Researcher: The target is a YCII-related domain-containing protein from Sphingomonadales: MTQKLFAIVAHDNPGGSAARKQYRDGHLDHFRQIASSIAVAGPLIDGNGDSAGSLIIVKADSARAALQLLDGDPFVSKGVWSEFDVKAFKAASGEWV

The starting nanobody, numbered sequentially along its chain: QVQLQESGGGLVQAGGSLRLSCAASGGISKIKIIAWFRQAPGKAREFAAGIFTSVDETDYEDSVKGRFTISRDNAKNTMYLQMNSLKPEDTAVYYCAAGGIRRGPSTLDPNSFAYWGKGTQVTVSS

Modelled complex:
Amino acid sequence: MTQKLFAIVAHDNPGGSAARKQYRDGHLDHFRQIASSIAVAGPLIDGNGDSAGSLIIVKADSARAALQLLDGDPFVSKGVWSEFDVKAFKAASGEWV
Amino acid sequence: QVQLQESGGGLVQAGGSLRLSCAASGGISKIKIIAWFRQAPGKAREFAAGIFTSVDETDYEDSVKGRFTISRDNAKNTMYLQMNSLKPEDTAVYYCAAGGIRRGPSTLDPNSFAYWGKGTQVTVSS
Repeated sequence: MTQKLFAIVAHDNPGGSAARKQYRDGHLDHFRQIASSIAVAGPLIDGNGDSAGSLIIVKADSARAALQLLDGDPFVSKGVWSEFDVKAFKAASGEWV
Repeated sequence: QVQLQESGGGLVQAGGSLRLSCAASGGISKIKIIAWFRQAPGKAREFAAGIFTSVDETDYEDSVKGRFTISRDNAKNTMYLQMNSLKPEDTAVYYCAAGGIRRGPSTLDPNSFAYWGKGTQVTVSS
């Protein structure tokens, strides 16, 4: 029925919107590399319409493996994202696009 | 603001067991990972075992896998490390550490943890 899914919330550091623009191409390159593991991903928008973080739902065997998928993303190495939350996720309902 | 207090260390013969406790207080909601690190004489502090608190997923350093078991009692905000089949090379100061989930060099790097206990000595005699 379903492979294990993990919902990762990546939280932006202050100034993350400018840093996102600077490192966007490298970030998209990394997401292409891991595309087969991604169920859905995208920026989380604050009350001003600015990016404040990312929601990243991935297929993985564990929370550690899910977080490891993000290693190599310039948003990690260049400090766009500061901290993460991770939860096990079950896809129950909805349409993704 | 998170405070961590270890207990349960001591002297034990090789092959014996000890159970360490780490009581957490203060900003408990900030704890997304909680772990035991250990530091043998003359060595760097290294990860031994940890828990991702939101999923209760455990992780172990290879040399302790199968011998050590990490667990939590959420009602008491206390983490435990059950150490069985102890060896002289397990002799170290054991530290409780906690923090948010960070990426960078590694989530298992001591520098990724914001809060530390004072440590408890474990000595395993041959």

Modeller: All structures here are computed, and every statement about binding is a prediction from a modelled interface, not a measurement.

Researcher: Taking the starting nanobody as the reference, what does G104W in CDR3 do?

Modeller: It scores far below the reference. G104 only grazes the target's V76, and with tryptophan there is no reliable docking arrangement. The loop may need glycine's small size or backbone freedom.

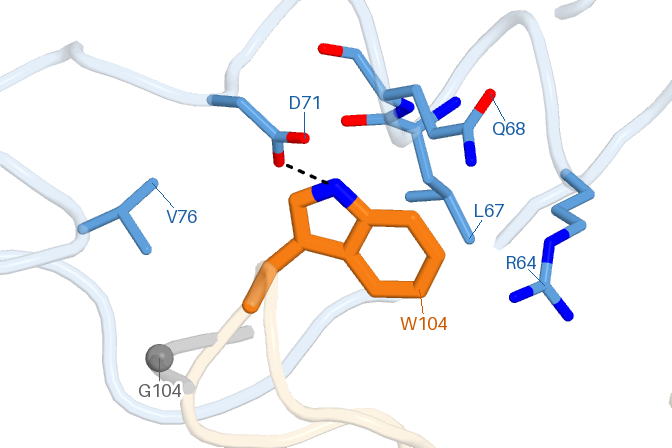
G104W near the target's L67, D71 and V76, with the old side chain gray, the new one orange and target residues blue. Dashes in these pictures mark polar contacts in a single prediction; the text goes by what most predictions agree on, which may be fewer bonds.

Researcher: What about E57M, in CDR2?

Modeller: That candidate is predicted to bind much worse. E57 lies against the target's S62 and A63 and hydrogen-bonds to the backbone of A63 and R64, where a helix begins. Carboxylates suit the exposed amides at such helix ends. Methionine is a poor substitute, which may explain its uncertain docking.

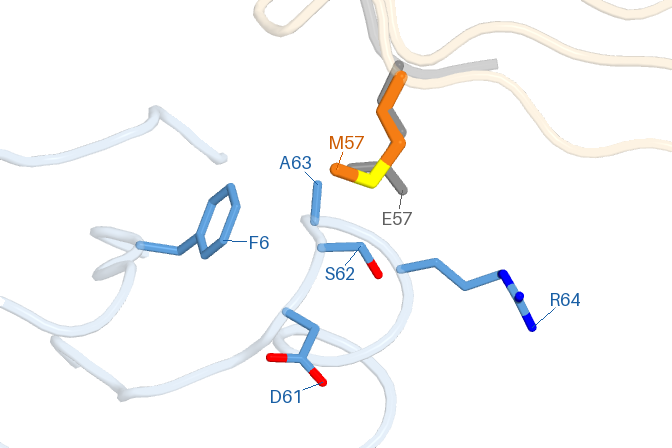
E57M overlaid on the earlier pose, by the target's S62, A63 and R64.

Researcher: And V55P in CDR2, with R102Y and R103L in CDR3?

Modeller: Together they are predicted to impair binding severely, leaving the placement unresolved. In the reference, V55 touches the target's K87 and R102 its E83, while R103 rests on L67, V76 and F84 and forms a salt bridge with D71. Leucine cannot keep that bridge, but no single mutation can be blamed.

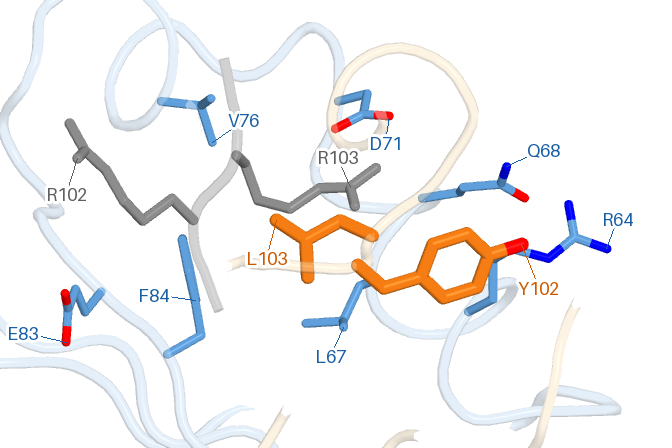
R102Y and R103L overlaid on the earlier pose, near the target's L67, D71, E83 and F84.

Researcher: How does S54N in CDR2 compare?

Modeller: It scores far lower. S54 hydrogen-bonds to the backbone of the target's V86 and touches K87. Asparagine may be unable to reproduce that bond's geometry, though without a dependable pose this is only an inference.

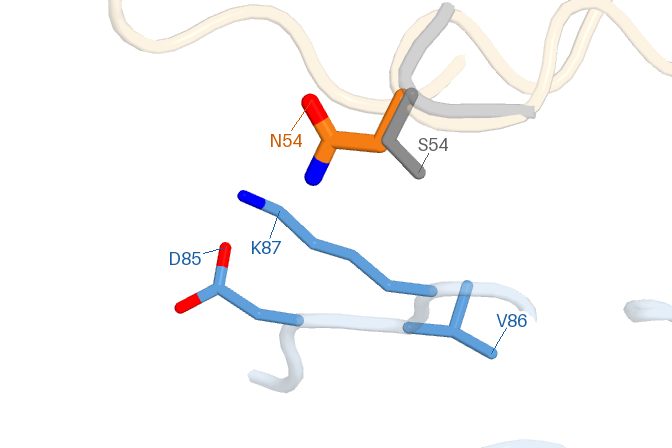
S54N beside the target's D85, V86 and K87.

Researcher: What happens with F52T, also in CDR2?

Modeller: Predicted binding is much worse, with no settled pose. The F52 ring lies against the target's R64 and L67. Threonine is probably too short to cover that stretch of helix.

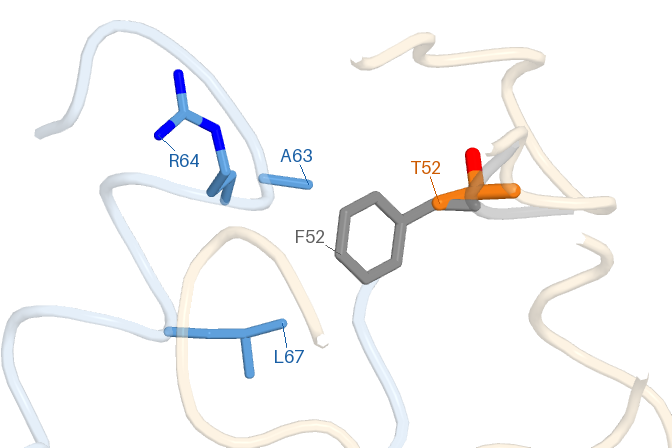
F52T overlaid on the earlier pose, facing the target's R64 and L67.

Researcher: Does E57N change the prediction?

Modeller: It scores far below the reference and cannot be placed reliably. Asparagine can hydrogen-bond, but it is shorter than glutamate and neutral. Polarity alone seems insufficient for the target's backbone at A63 and R64.

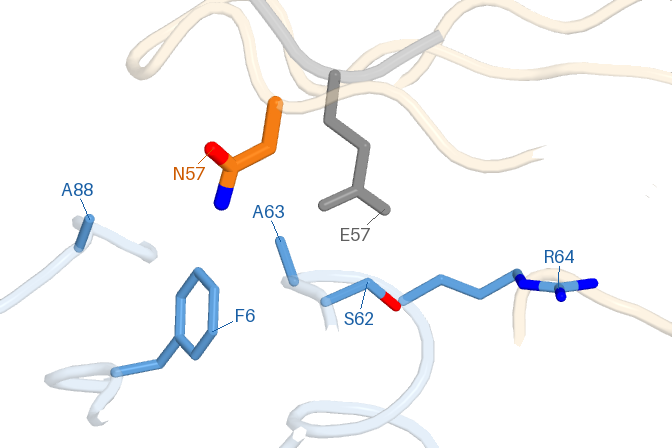
E57N near the target's S62, A63 and R64.

Researcher: And E57L?

Modeller: Leucine is also predicted to impair binding greatly, and its docking is unclear. It offers nonpolar surface, but its side chain cannot accept the hydrogen bonds that glutamate takes from the target.

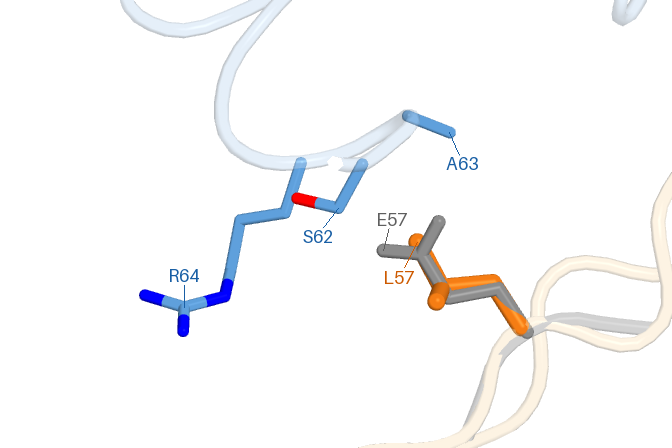
E57L overlaid on the earlier pose, by the target's S62, A63 and R64.

Researcher: What if E57R comes with G100V and R102N in CDR3?

Modeller: The candidate scores far lower, without a trustworthy pose. In the reference, G100 skims the target's E83 and R102 lies against it. Arginine at 57 would put positive charge at the helix start, a plausible liability, but its effect cannot be separated from the others.

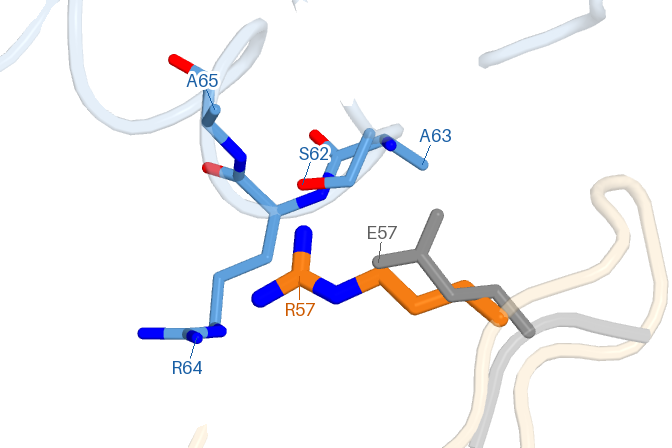
E57R overlaid on the earlier pose, near the target's S62, A63 and R64.

Researcher: What does D59T in CDR2 give?

Modeller: It is predicted to bind better and becomes the reference. D59 forms a salt bridge with the target's R64, whereas T59 hydrogen-bonds to that arginine and stays against it. The nanobody's V55 also gains contact with the target's A88. A small neutral hydroxyl apparently suits this spot, perhaps letting CDR2 sit more closely.

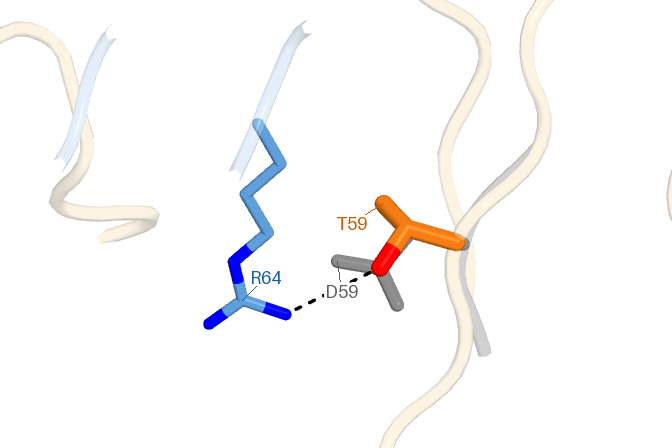
D59T beside the target's R64.

Researcher: With T59 in place, how does F52W fare?

Modeller: It scores far below the new reference, and no convincing pose emerges. Tryptophan is aromatic but may be too bulky for phenylalanine's place against the target's R64 and L67. Taken with the threonine result, this suggests a close size requirement.

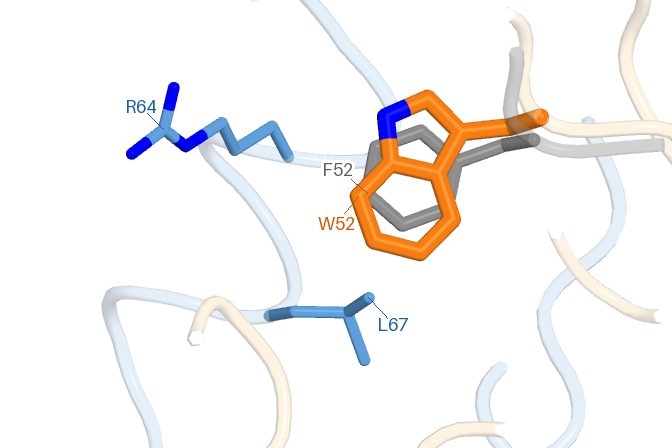
F52W facing the target's R64 and L67.

Researcher: And G104W on this background?

Modeller: It is again predicted to bind much worse. G104 now brushes the target's D71 and V76, while the tryptophan candidate has no dependable placement. Light contact evidently need not mean spare room.

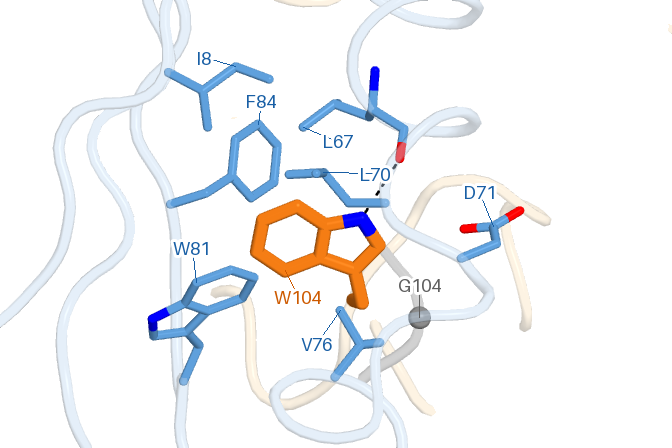
G104W among the target's L67, L70, D71, V76 and F84.

Researcher: What about E57T?

Modeller: That is predicted to impair binding sharply, with docking uncertain. Threonine's short, neutral side chain probably cannot replace glutamate's bonds to the backbone of the target's A63 and R64.

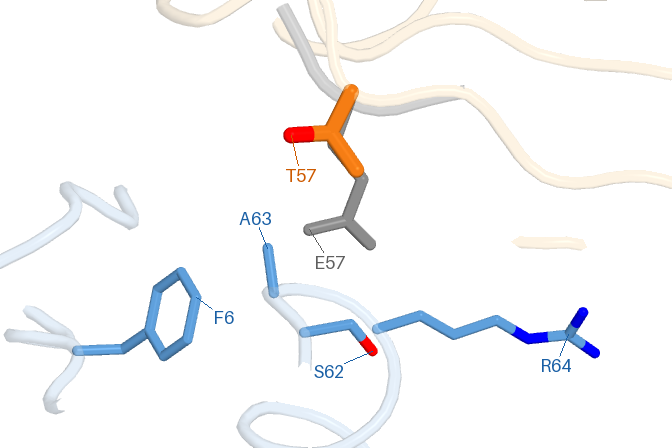
E57T overlaid on the earlier pose, by the target's S62, A63 and R64.

Researcher: Suppose S54D is combined with G104W and S106G in CDR3.

Modeller: The combination scores far lower and yields no reliable pose. It replaces the serine bonded to the target's V86 backbone, along with G104 and S106, which both graze its D71. G104W is damaging alone in the predictions, so this says little about its companions.

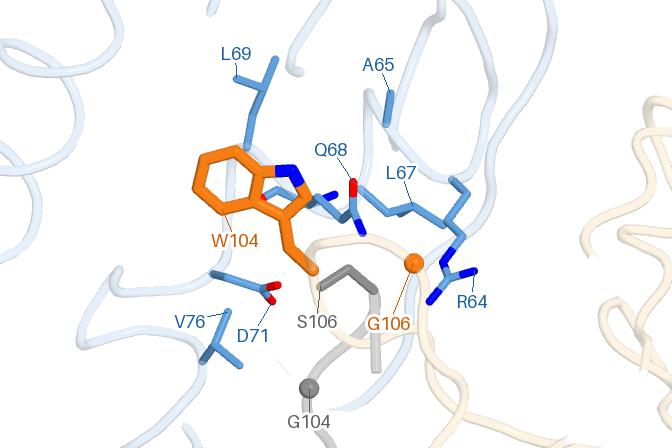
G104W and S106G overlaid on the earlier pose, near the target's Q68, D71 and V76.

Researcher: How does R103P alone behave?

Modeller: It scores about level with the reference, which stays unchanged. Since D59T, R103 is modelled only brushing the target's S82. Proline instead nestles against L67, L70, V76 and F84, but the pose shifts and the nanobody's I101 loses its backbone hydrogen bond with the target's F84. The gain and loss may cancel.

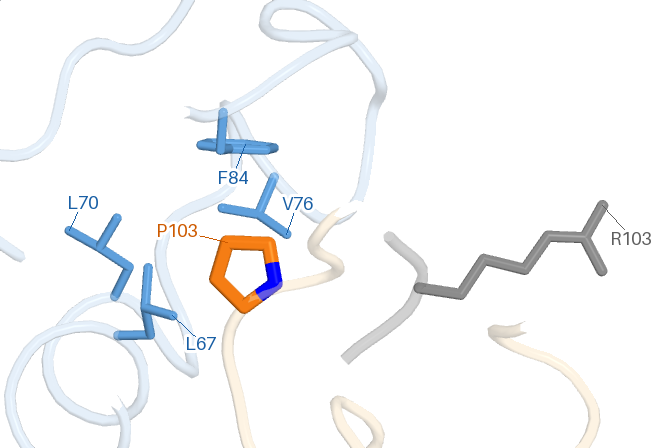
R103P by the target's L67, L70, V76 and F84, with the old binder overlaid on the new pose.

Researcher: What about S54D with G100R and S106Q?

Modeller: This candidate is predicted to improve binding, and all three mutations carry forward. D54 trades serine's bond to the target's V86 backbone for a salt bridge with K87, though it sits near the like-charged D85. R100 rests against the target's E83, which glycine only skimmed, and Q106 hydrogen-bonds to D71, which serine hardly reached. The nanobody's P105 also gains contact with the target's Q68 and L70. Any of these could contribute.

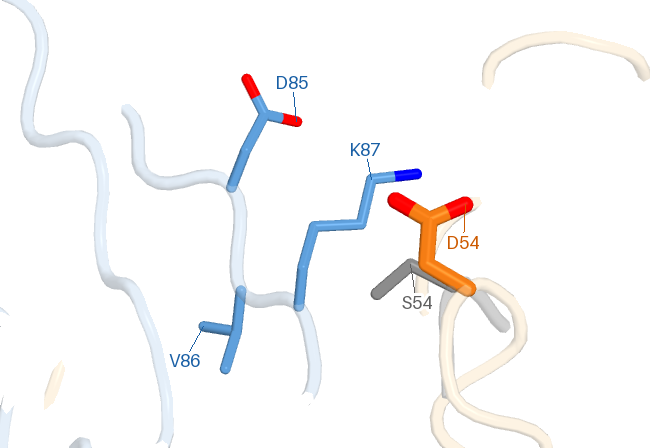
S54D beside the target's D85, V86 and K87.

Researcher: From there, what do F52T, G104T and L108M do?

Modeller: They score far below the reference, with placement unresolved. F52 and CDR3's L108 both lie against the target's R64, while G104 lightly touches its L67 and F84. The earlier F52T result could account for the drop, so the other mutations cannot be judged.

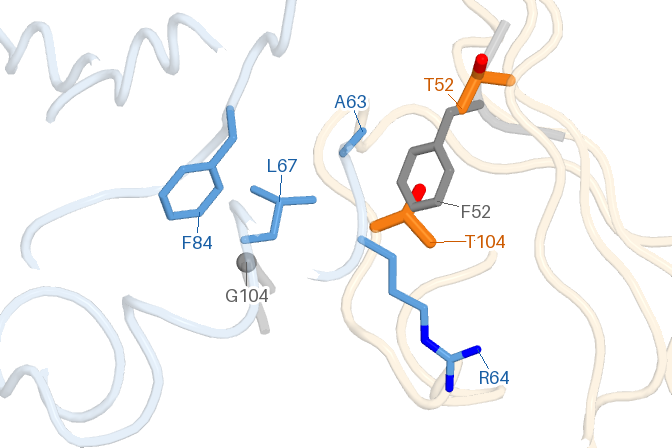
F52T and G104T overlaid on the earlier pose, near the target's R64, L67 and F84.

Researcher: And R102L by itself?

Modeller: It is predicted to bind better and becomes the reference. R102 had formed a salt bridge with the target's E83. Leucine instead lies on F84 and V86 and makes a backbone-to-backbone hydrogen bond with F84. The nanobody's I101 gives up that bond and its contact with the target's L67, and touches E83 as R100 leaves it. The loop seems to shift along the strand, with nonpolar burial outweighing the lost charge pair.

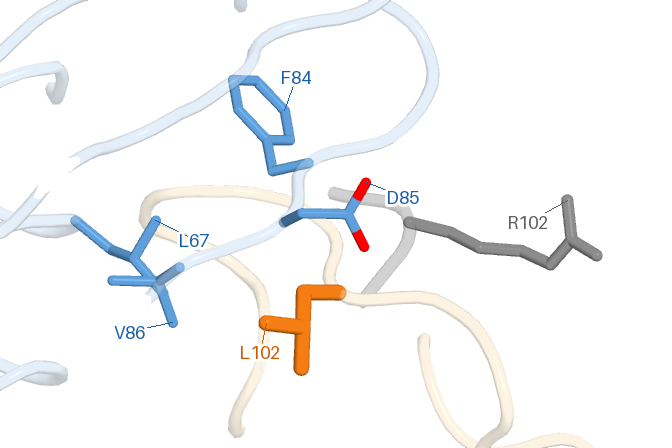
R102L by the target's L67, F84 and V86, with the old binder overlaid on the new pose.

Researcher: What follows from L102F, R103S and G104N together?

Modeller: Predicted binding is far worse, and docking is uncertain. These mutations enlarge the leucine on the target's F84 and V86, remove the arginine now hydrogen-bonded to its S82 backbone, and replace the glycine near its L67. Crowding or an altered loop shape is plausible, but the cause is not isolated.

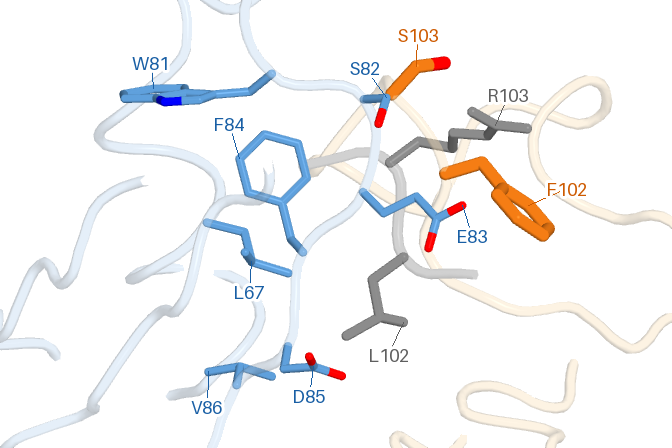
L102F and R103S overlaid on the earlier pose, along the target's S82, F84 and V86.

Researcher: How does V55F fare?

Modeller: It scores far below the reference. Phenylalanine keeps valine's contact with the target's K87 and also reaches F6 and A63. However, the nanobody's L102 loses contact with the target's V86, and its K32 comes close to the like-charged K87. The larger ring may disturb the fit elsewhere.

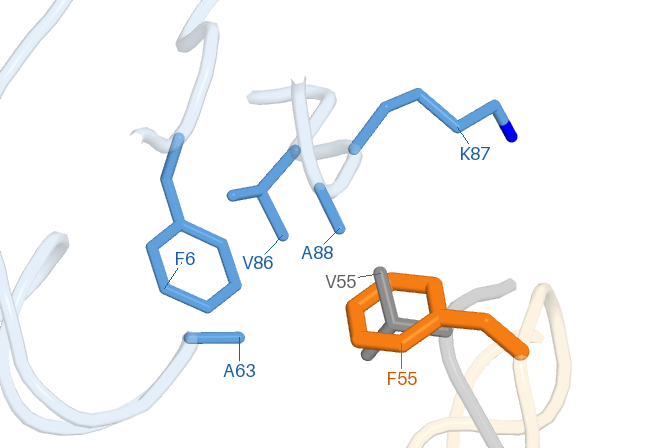
V55F among the target's F6, A63 and K87.

Researcher: Which design is best overall?

Modeller: The one carrying S54D, D59T, G100R, R102L and S106Q, which scores far above the start and has a confidently modelled interface: QVQLQESGGGLVQAGGSLRLSCAASGGISKIKIIAWFRQAPGKAREFAAGIFTDVDETTYEDSVKGRFTISRDNAKNTMYLQMNSLKPEDTAVYYCAAGRILRGPQTLDPNSFAYWGKGTQVTVSS

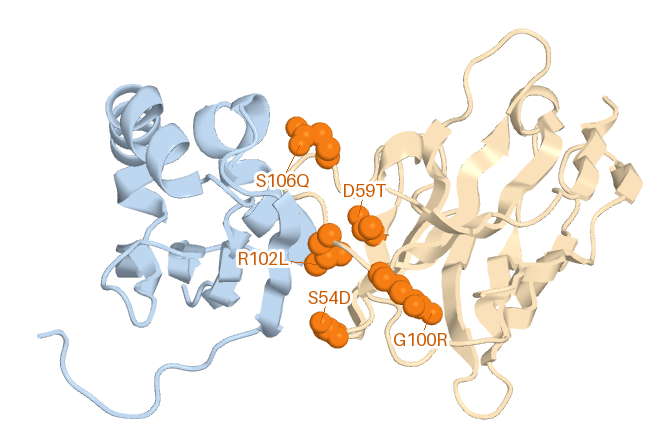
The final complex, with the target pale blue, the binder pale orange and side chains that differ from the start as orange spheres.

Researcher: What does this target want from a binder?

Modeller: The predictions favor gripping both its helix beginning at A63 and its strand from S82 to K87. At the helix, they favor nanobody E57 for the backbone hydrogen bonds, F52 against the target's R64 and L67, and threonine over aspartate at 59. The nanobody's L108 and Y60 backbone also meet R64, while its P105 covers the target's Q68, L70, D71 and V76.

Along the strand, they favor leucine at nanobody position 102, lying on the target's F84 and V86 with a backbone bond to F84. Complementary charges accompany it, nanobody K32 with target D85 and nanobody D54 with target K87, although D54's benefit is never isolated. The nanobody's R103 bonds to the target's S82 backbone, but proline scores similarly there on an earlier background.

The predictions argue against replacing E57 or F52, asparagine at 54, and bulky rings at 55 or 104. They appear to reward close fit and backbone hydrogen bonds more consistently than added bulk or any one salt bridge.